The target is a flavin reductase from an unclassified Micromonospora.

Target sequence: MEPHRPLKPLWVCAGCGDPWPCAVARLLLRARHETDRVRLYVLLTAVFAQAARDLYTLNPYDTPRPHALFARFVDWSDPRFR

Starting antibody Fv, with heavy (HC) and light (LC) chains each numbered sequentially: VH: EVQLVESGGGLVQPGGSLRLSCAASGFTVDDYHMSWVRQAPGKGLEWVSVIWYDGSTYYADSVKGRFTISRHNSKNTLYLQMNSLRAEDTAVYYCARQEAGINVWGQGTTVTVSS VL: DIVMTQSPSFLSASVGDRVTITCRASQGIKNYLAWYQQKPGKAPKLLIYAAKYLHSGVPSRFSGSGSGTEFTLTISSLQPEDFATYYCQQSYSPTARTFGQGTKLEIK

Folding the sequences together gives this model.
């Protein structure tokens, strides 16, 4: 049971209430995938797809630009930057 | 760290004009739908205008034709140009970010329309 | 524009009471309804989104329900800090984000 897990479908952090992935969740995900950062990046694109479906379903008119959601869920994990 | 700060409120005569500014930090303004919401003294909240992240704008009937919402991407700032001001426009004006409801509000700036 | 009507306009209750505030939309808005709390001199705070989902940091004594045209905000055990004005807002319309007129909650 991870304390910094996403509460779906709003995708807020169960532990701290920040938008998931929160700062702690990002650190834990990086540590768990220390030897395969490309795999983490790919995994997060699938997470992004689920999150986008959830958030759009809840509010199609107030969902941020798709680029902003992609940056939130995926870009921070870019394997080119450590 | 996400913050909205309004400015530009003040006293103005009926028929006058005023431009409100809302400086955003911690996020990019044109990635979100942004709104202005006002509250007259002793009254409830009234939605005024929204700009969608694609640039589309919409207005409450009470301000349509007189107010213009806009943004300046390089300054990361939202604006409300208010023309032909009336006494009933007297209110605190809040800048708001639309995401799962309005989850970020500014502190408000006061506009008083009086002779 | 979609008209949002809250009832009651004023509500007086004691600490520990269960409090219910209603919001009615002039047409179906599915679940695209938010609730806000506002204390005097402060900007509003989001309580509930999509009719029933609590915003981050909102106490579990708050709950929302409803869909279509009828919605309720419930406080299961009223606390002194719940002393405020409450607003509903629809986001179903792409062209307007109208608010209810507000419900002022006073503690006896």
């Amino acid at each position: 049971m991870e304390p910094h897990r996403p509460l779906k479908p709003l995708w807020v952090c169960a532990g701290c209430g920040d938008p998931w992935p929160c700062a702690v969740a990002r650190l834990l995900l990086r540590a768990r995938h220390e030897t395969d950062r490309v795999r983490l990046y790919v995994l997060l694109t699938a997470v992004f797809a689920q999150a986008a479906r959830d958030l759009y379903t809840l509010n199609p008119y107030d969902t941020p630009r798709p680029h902003a959601l992609f940056a939130r869920f995926v870009d921070w994990s870019d394997p080119r930057f450590r | 760290e996400v913050q909205l700060v309004e400015s530009g409120g003040g006293l103005v005569q009926p028929g006058g004009s005023l431009r409100l500014s809302c400086a955003a930090s911690g996020f990019t303004v044109d990635d979100y739908h942004m709104s202005w919401v006002r509250q007259a003294p002793g009254k409830g909240l009234e939605w005024v205008s929204v700009i969608w992240y694609d640039g589309s704008t919409y207005y409450a009937d009470s301000v349509k034709g007189r107010f213009t919402i806009s943004r300046h991407n390089s300054k990361n700032t939202l604006y409300l140009q208010m023309n032909s001001l009336r006494a009933e426009d007297t209110a605190v004006y809040y800048c708001a970010r639309q995401e799962a409801g309005i989850n970020v509000w500014g502190q408000g700036t006061t506009v008083t329309v009086s002779s | 524009d979609i008209v949002m009507t809250q009832s009651p306009s004023f509500l007086s209750a004691s600490v520990g009471d269960r409090v219910t505030i209603t919001c009615r939309a002039s047409q179906g808005i599915k679940n695209y309804l938010a609730w806000y709390q506002q204390k005097p001199g402060k900007a509003p705070k989001l309580l509930i989104y999509a009719a029933k989902y609590l915003h981050s940091g909102v106490p579990s004594r708050f709950s929302g329900s409803g869909s279509g045209t009828e919605f309720t905000l419930t406080i299961s055990s009223l606390q002194p800090e719940d002393f405020a004005t409450y607003y509903c807002q629809q986001s179903y319309s792409p062209t307007a984000r109208t608010f209810g007129q507000g419900t002022k909650l006073e503690i006896k």

All structures and binding changes here are computed predictions, not measurements.

Q: Does LC Y53R, in CDR-L2, sacrifice binding strength?

A: Yes, predicted strength drops sharply. The tyrosine rests against target P9, L10 and L58, whereas the arginine variant has no reliable pose. That nonpolar patch probably suits an aromatic ring better than a charge. The starting design remains the current lead.

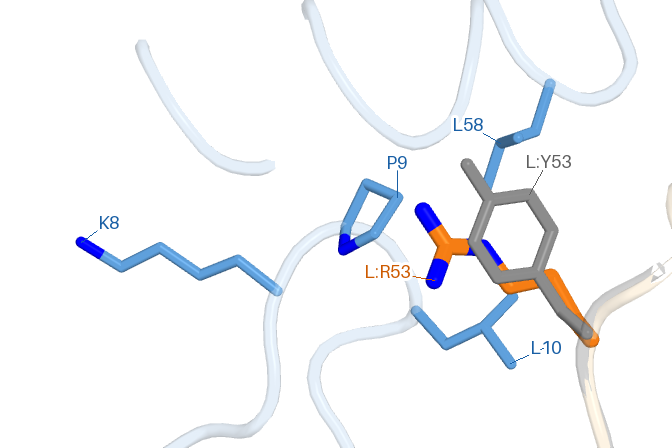
LC Y53R, overlaid on the earlier pose near target P9, L10 and L58, with the old side chain gray, the new orange and target residues blue. In every panel, a dashed line is a polar contact in that particular model; the text counts only contacts that most of the models share.

Q: What happens to affinity when LC R97T is introduced into CDR-L3?

A: Predicted affinity falls. The arginine forms a salt bridge with target D62 and a hydrogen bond to the target Y61 backbone. Threonine, short and neutral, presumably cannot supply these, and the variant cannot be placed with confidence.

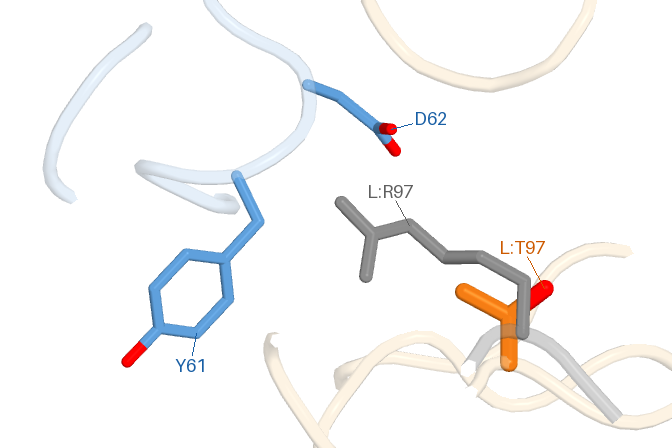
LC R97T beside target Y61 and D62.

Q: Does pairing HC Q98S, in CDR-H3, with LC R97W render the binder less effective?

A: Yes, it is predicted to be far less effective. Both original residues bond to target D62, and no dependable pose emerges without them. Depriving that carboxylate of two partners is a plausible cause, though the replacements cannot be judged separately.

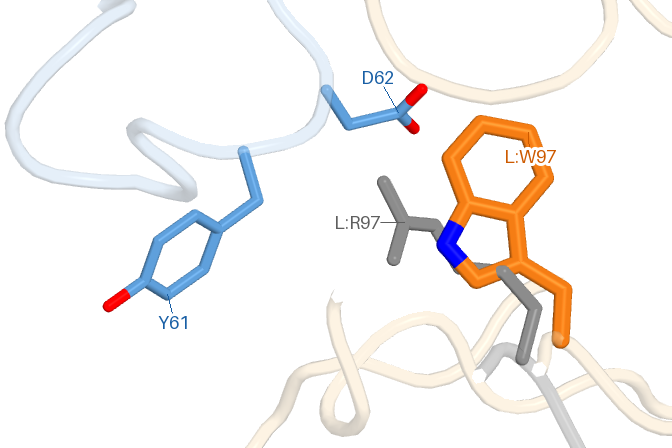
LC R97W beside target Y61 and D62.

Q: How would you sum up the binding consequence of HC Y53M, in CDR-H2?

A: A steep predicted decline. The tyrosine lies against target P64, R65 and P66, while its backbone hydrogen-bonds to R65. With methionine the pose is uncertain, suggesting that a flexible chain substitutes poorly for a flat ring against these prolines.

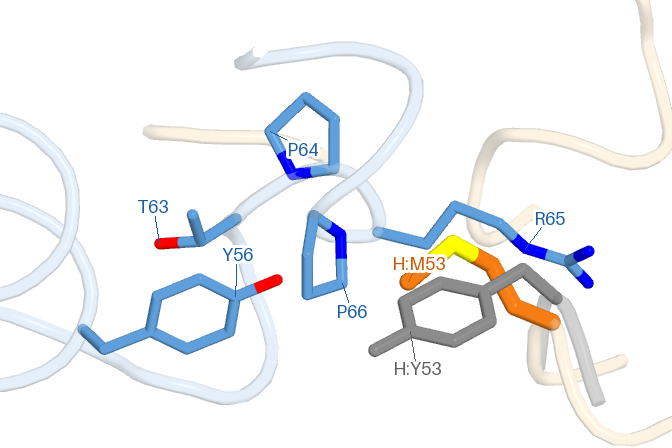
HC Y53M beside target P64, R65 and P66.

Q: Can you tell me whether binding gets worse or better with HC E99D, in CDR-H3?

A: Better, the prediction says. Glutamate packs against target P64, while the shorter aspartate only grazes D62 and P64. LC S91 gains a backbone hydrogen bond to target N59, although HC H33 and HC Y53 lose packing on target Y61 and P66, respectively. The benefit may come from the interface resettling. This variant becomes the current lead.

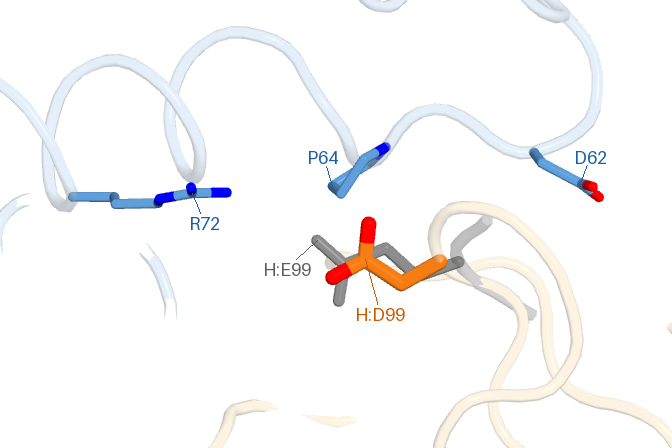
HC E99D beside target D62, P64 and R72.

Q: Does combining HC Y53D with LC S91N, in CDR-L3, sacrifice binding strength?

A: Yes, a great deal of predicted strength is lost. In the current lead, HC Y53 covers target P64 and R65, and LC S91 hydrogen-bonds to target N59. The variant has no trustworthy pose. Losing the ring would fit the methionine result, but the bulkier asparagine could also contribute.

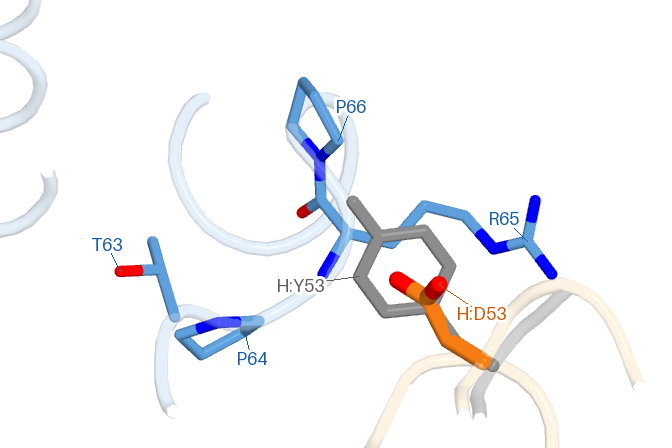
HC Y53D, overlaid on the earlier pose near target P64, R65 and P66.

Q: What happens to affinity when LC S56G is introduced into CDR-L2?

A: Predicted affinity rises. Serine touches target G17 and hydrogen-bonds to its backbone, whereas glycine merely brushes V12 and G17. LC Y53 also loses its packing on target L10, so the contacts do not explain the gain. The glycine joins HC D99 in the current lead.

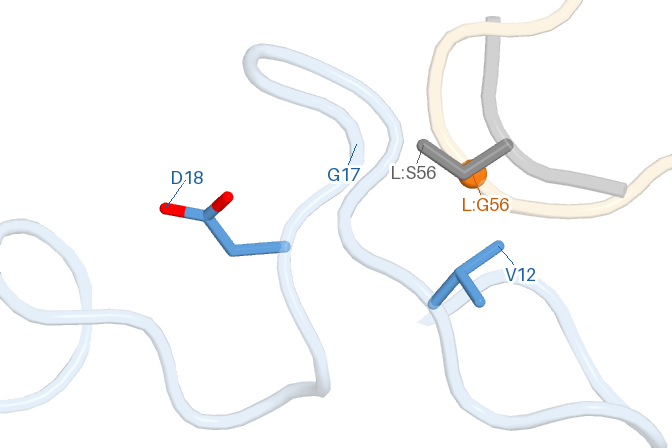
LC S56G beside target V12, G17 and D18.

Q: Does HC H33R, in CDR-H1, render the binder less effective?

A: Yes, less effective in the prediction. Histidine hydrogen-bonds to the target Y61 backbone; arginine reaches the backbones of P60, Y61 and T63 and packs against Y61. However, HC D30 and HC Y53 lose their backbone bonds to target R65, and HC Y53 slips off P64. The longer side chain seems to win local bonds at its neighbors' expense.

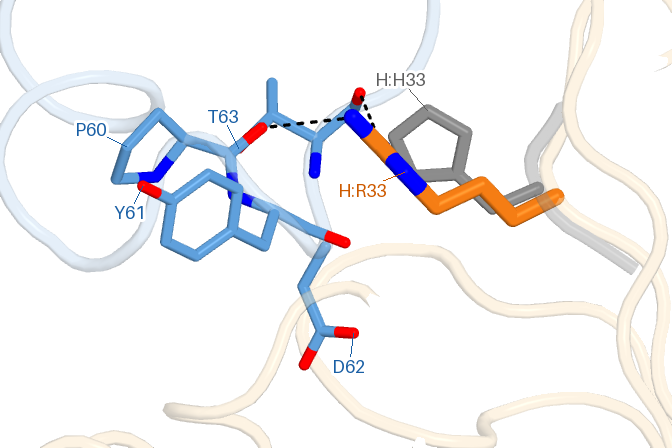
HC H33R beside target P60, Y61, D62 and T63.

Q: In brief, what is the binding consequence of HC D99E together with LC R97W?

A: A large predicted decline. The restored glutamate keeps contact with target P64 and adds a salt bridge to R72. Tryptophan packs against target Y61 but gives up arginine's bonds to D62 and the Y61 backbone. Both may hurt, since one undoes an earlier gain and every variant lacking LC R97 has fared worse.

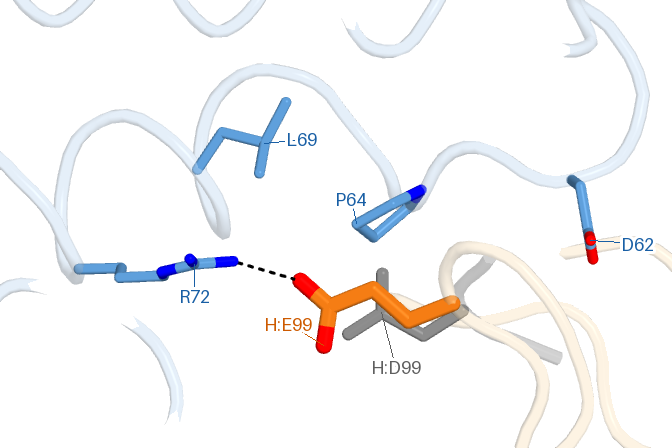
HC D99E beside target D62, P64 and R72.

Q: Is binding worse or better with HC Y32R, in CDR-H1?

A: Much worse, as modelled. The tyrosine sits against target P64, and with arginine no convincing pose is found. A ring probably suits the proline better, and a positive charge may be unwelcome near target R65.

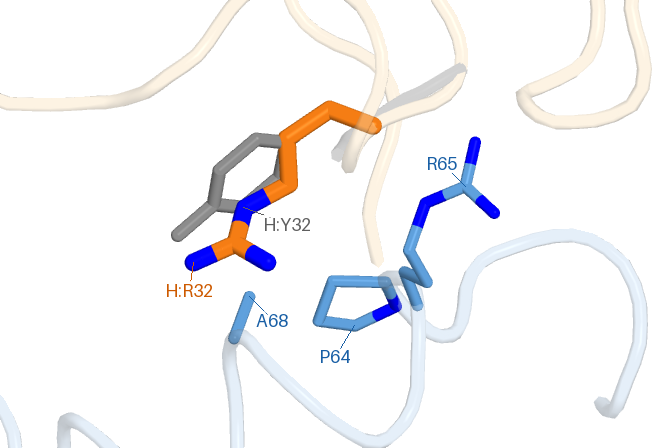
HC Y32R, overlaid on the earlier pose near target P64, R65 and A68.

Q: Does HC A100L, in CDR-H3, sacrifice binding strength?

A: No, predicted strength is roughly preserved. Leucine keeps alanine's backbone-to-backbone hydrogen bond with target D62 and adds packing on L55, L58 and T63. LC Y49 loses contact with target L58 but gains a bond to N59, and LC Y53 regains target L10. There appears to be room for bulk without a net benefit, and the current lead keeps alanine.

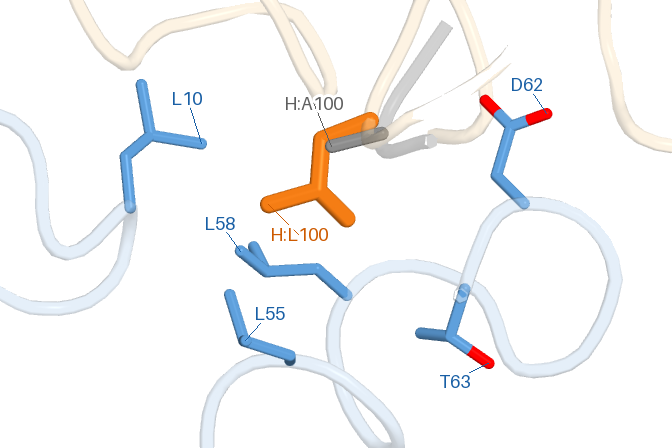
HC A100L beside target L55, L58, D62 and T63.

Q: What happens to affinity when LC Y49D is introduced into the framework?

A: Predicted affinity falls steeply. Tyrosine packs against target L10, L58 and D62 and hydrogen-bonds to D62; aspartate retains only L10. HC A100 and HC G101 also lose their backbone bonds to target D62. A negative charge near that carboxylate may disturb the surrounding bonds.

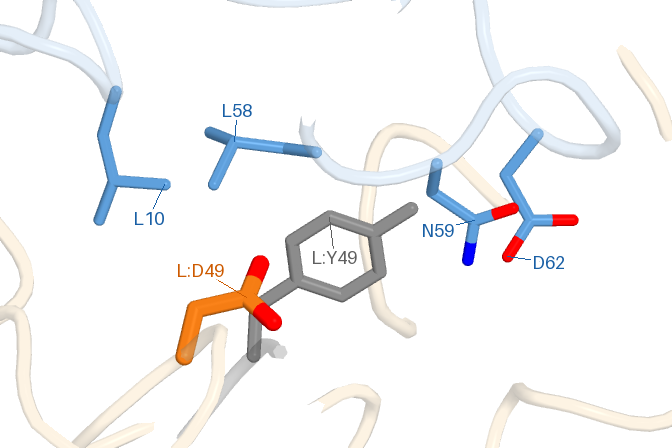
LC Y49D beside target L10, L58 and D62.

Q: Does HC Y32F combined with LC Y49V render the binder less effective?

A: No, it is predicted to be about equally effective. Phenylalanine packs on target P64 as tyrosine does, suggesting the hydroxyl is dispensable. Valine, like aspartate, retains only target L10, yet the HC backbone bonds to D62 survive. This points to charge, more than the missing ring, as the trouble with LC Y49D, though the pairing leaves some doubt. Neither replacement is kept.

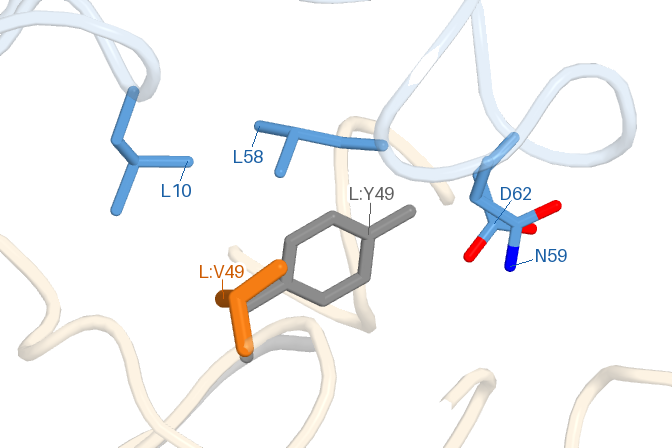
LC Y49V beside target L10, L58 and D62.

Q: What is the binding consequence of HC W52L, in CDR-H2, plus HC N103Q, in CDR-H3?

A: A predicted improvement. Tryptophan packs against target Y61, whereas leucine makes no lasting contact, and neither residue at HC 103 engages the target steadily. LC Y53 regains target L10, while HC H33 loses its bond to the target Y61 backbone. These shifts offer no clear explanation, and neither replacement can be credited alone. Both enter the current lead.

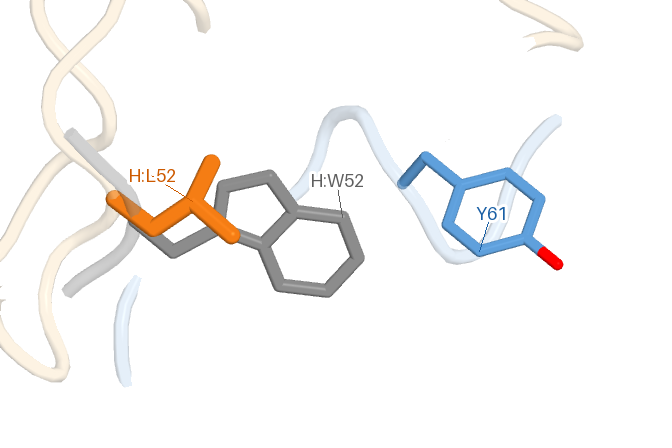
HC W52L beside target Y61.

Q: Can you tell me whether binding gets worse or better with HC Y53I and LC L54R, in CDR-L2?

A: Far worse, by prediction. Isoleucine still touches target P64 and R65, but the backbone bonds to R65 from this position and HC D30 disappear, as does the bond from HC D31 to target H67. At LC 54, leucine skims target L10, and arginine skims L10 and V12. Earlier rounds make the missing tyrosine the likelier cause, though this one does not isolate it.

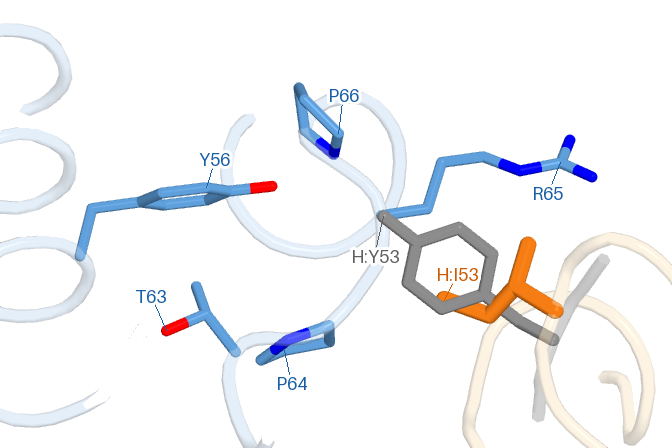
HC Y53I beside target P64, R65 and P66.

Q: Does pairing HC H33V with HC Q98K sacrifice binding strength?

A: Yes, predicted strength is lower. Valine, like histidine in the current lead, hardly meets the target. Lysine turns glutamine's hydrogen bond with target D62 into a salt bridge, and HC Y53 gains a bond to target Y56. But HC A100 loses its backbone bond with D62, and LC Y32 loses packing on target P60 and Y61. Those losses may outweigh the gains, with either replacement possibly responsible.

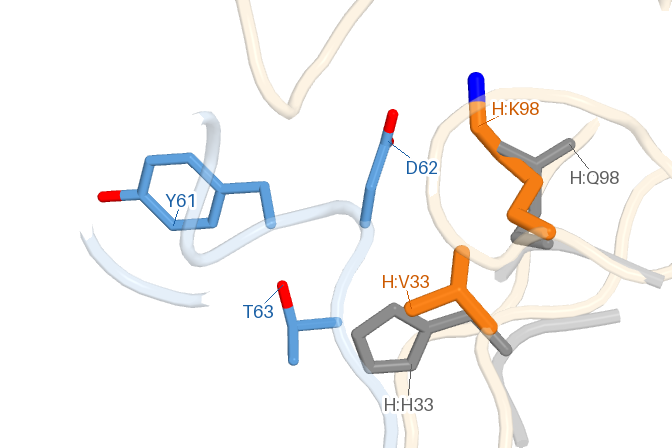
HC H33V and HC Q98K beside target Y61, D62 and T63.

The best design overall carries HC W52L, HC E99D, HC N103Q and LC S56G. It has a confidently modelled interface and is predicted to bind far better than the starting design.

Final sequence: VH: EVQLVESGGGLVQPGGSLRLSCAASGFTVDDYHMSWVRQAPGKGLEWVSVILYDGSTYYADSVKGRFTISRHNSKNTLYLQMNSLRAEDTAVYYCARQDAGIQVWGQGTTVTVSS VL: DIVMTQSPSFLSASVGDRVTITCRASQGIKNYLAWYQQKPGKAPKLLIYAAKYLHGGVPSRFSGSGSGTEFTLTISSLQPEDFATYYCQQSYSPTARTFGQGTKLEIK

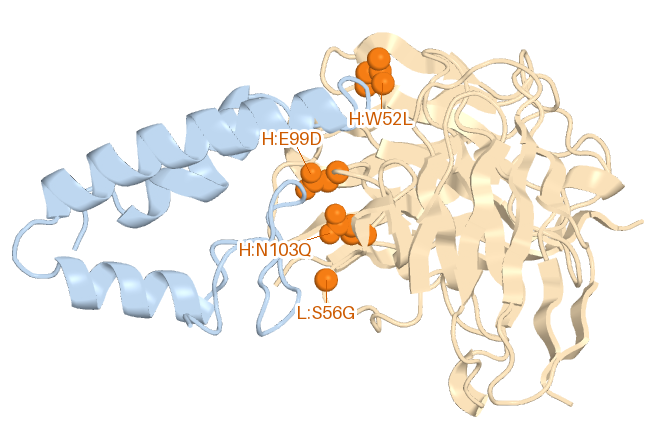
The final complex, with the target pale blue, the binder pale orange and side chains that differ from the start shown as orange spheres.

The predictions favor a binder that surrounds target D62 with hydrogen-bond donors and one positive charge: LC R97, HC Q98 and the backbones of HC A100 and G101. They favor rings against target P64, with tyrosine at HC 53 and tyrosine or phenylalanine at HC 32, while HC D30 and D31 hold target R65. The nonpolar patch of target P9, L10 and L58 suits tyrosine at LC 53 and an uncharged residue at LC 49. Smaller residues are preferred at HC 99 and LC 56, as is HC L52 paired with HC Q103.

They argue against replacing LC R97 or HC Y53, placing an acid at LC 49, or putting arginine at LC 53, HC 32 or HC 33. New contacts are no sure gain, especially when they cost the backbone bonds to target D62 or R65.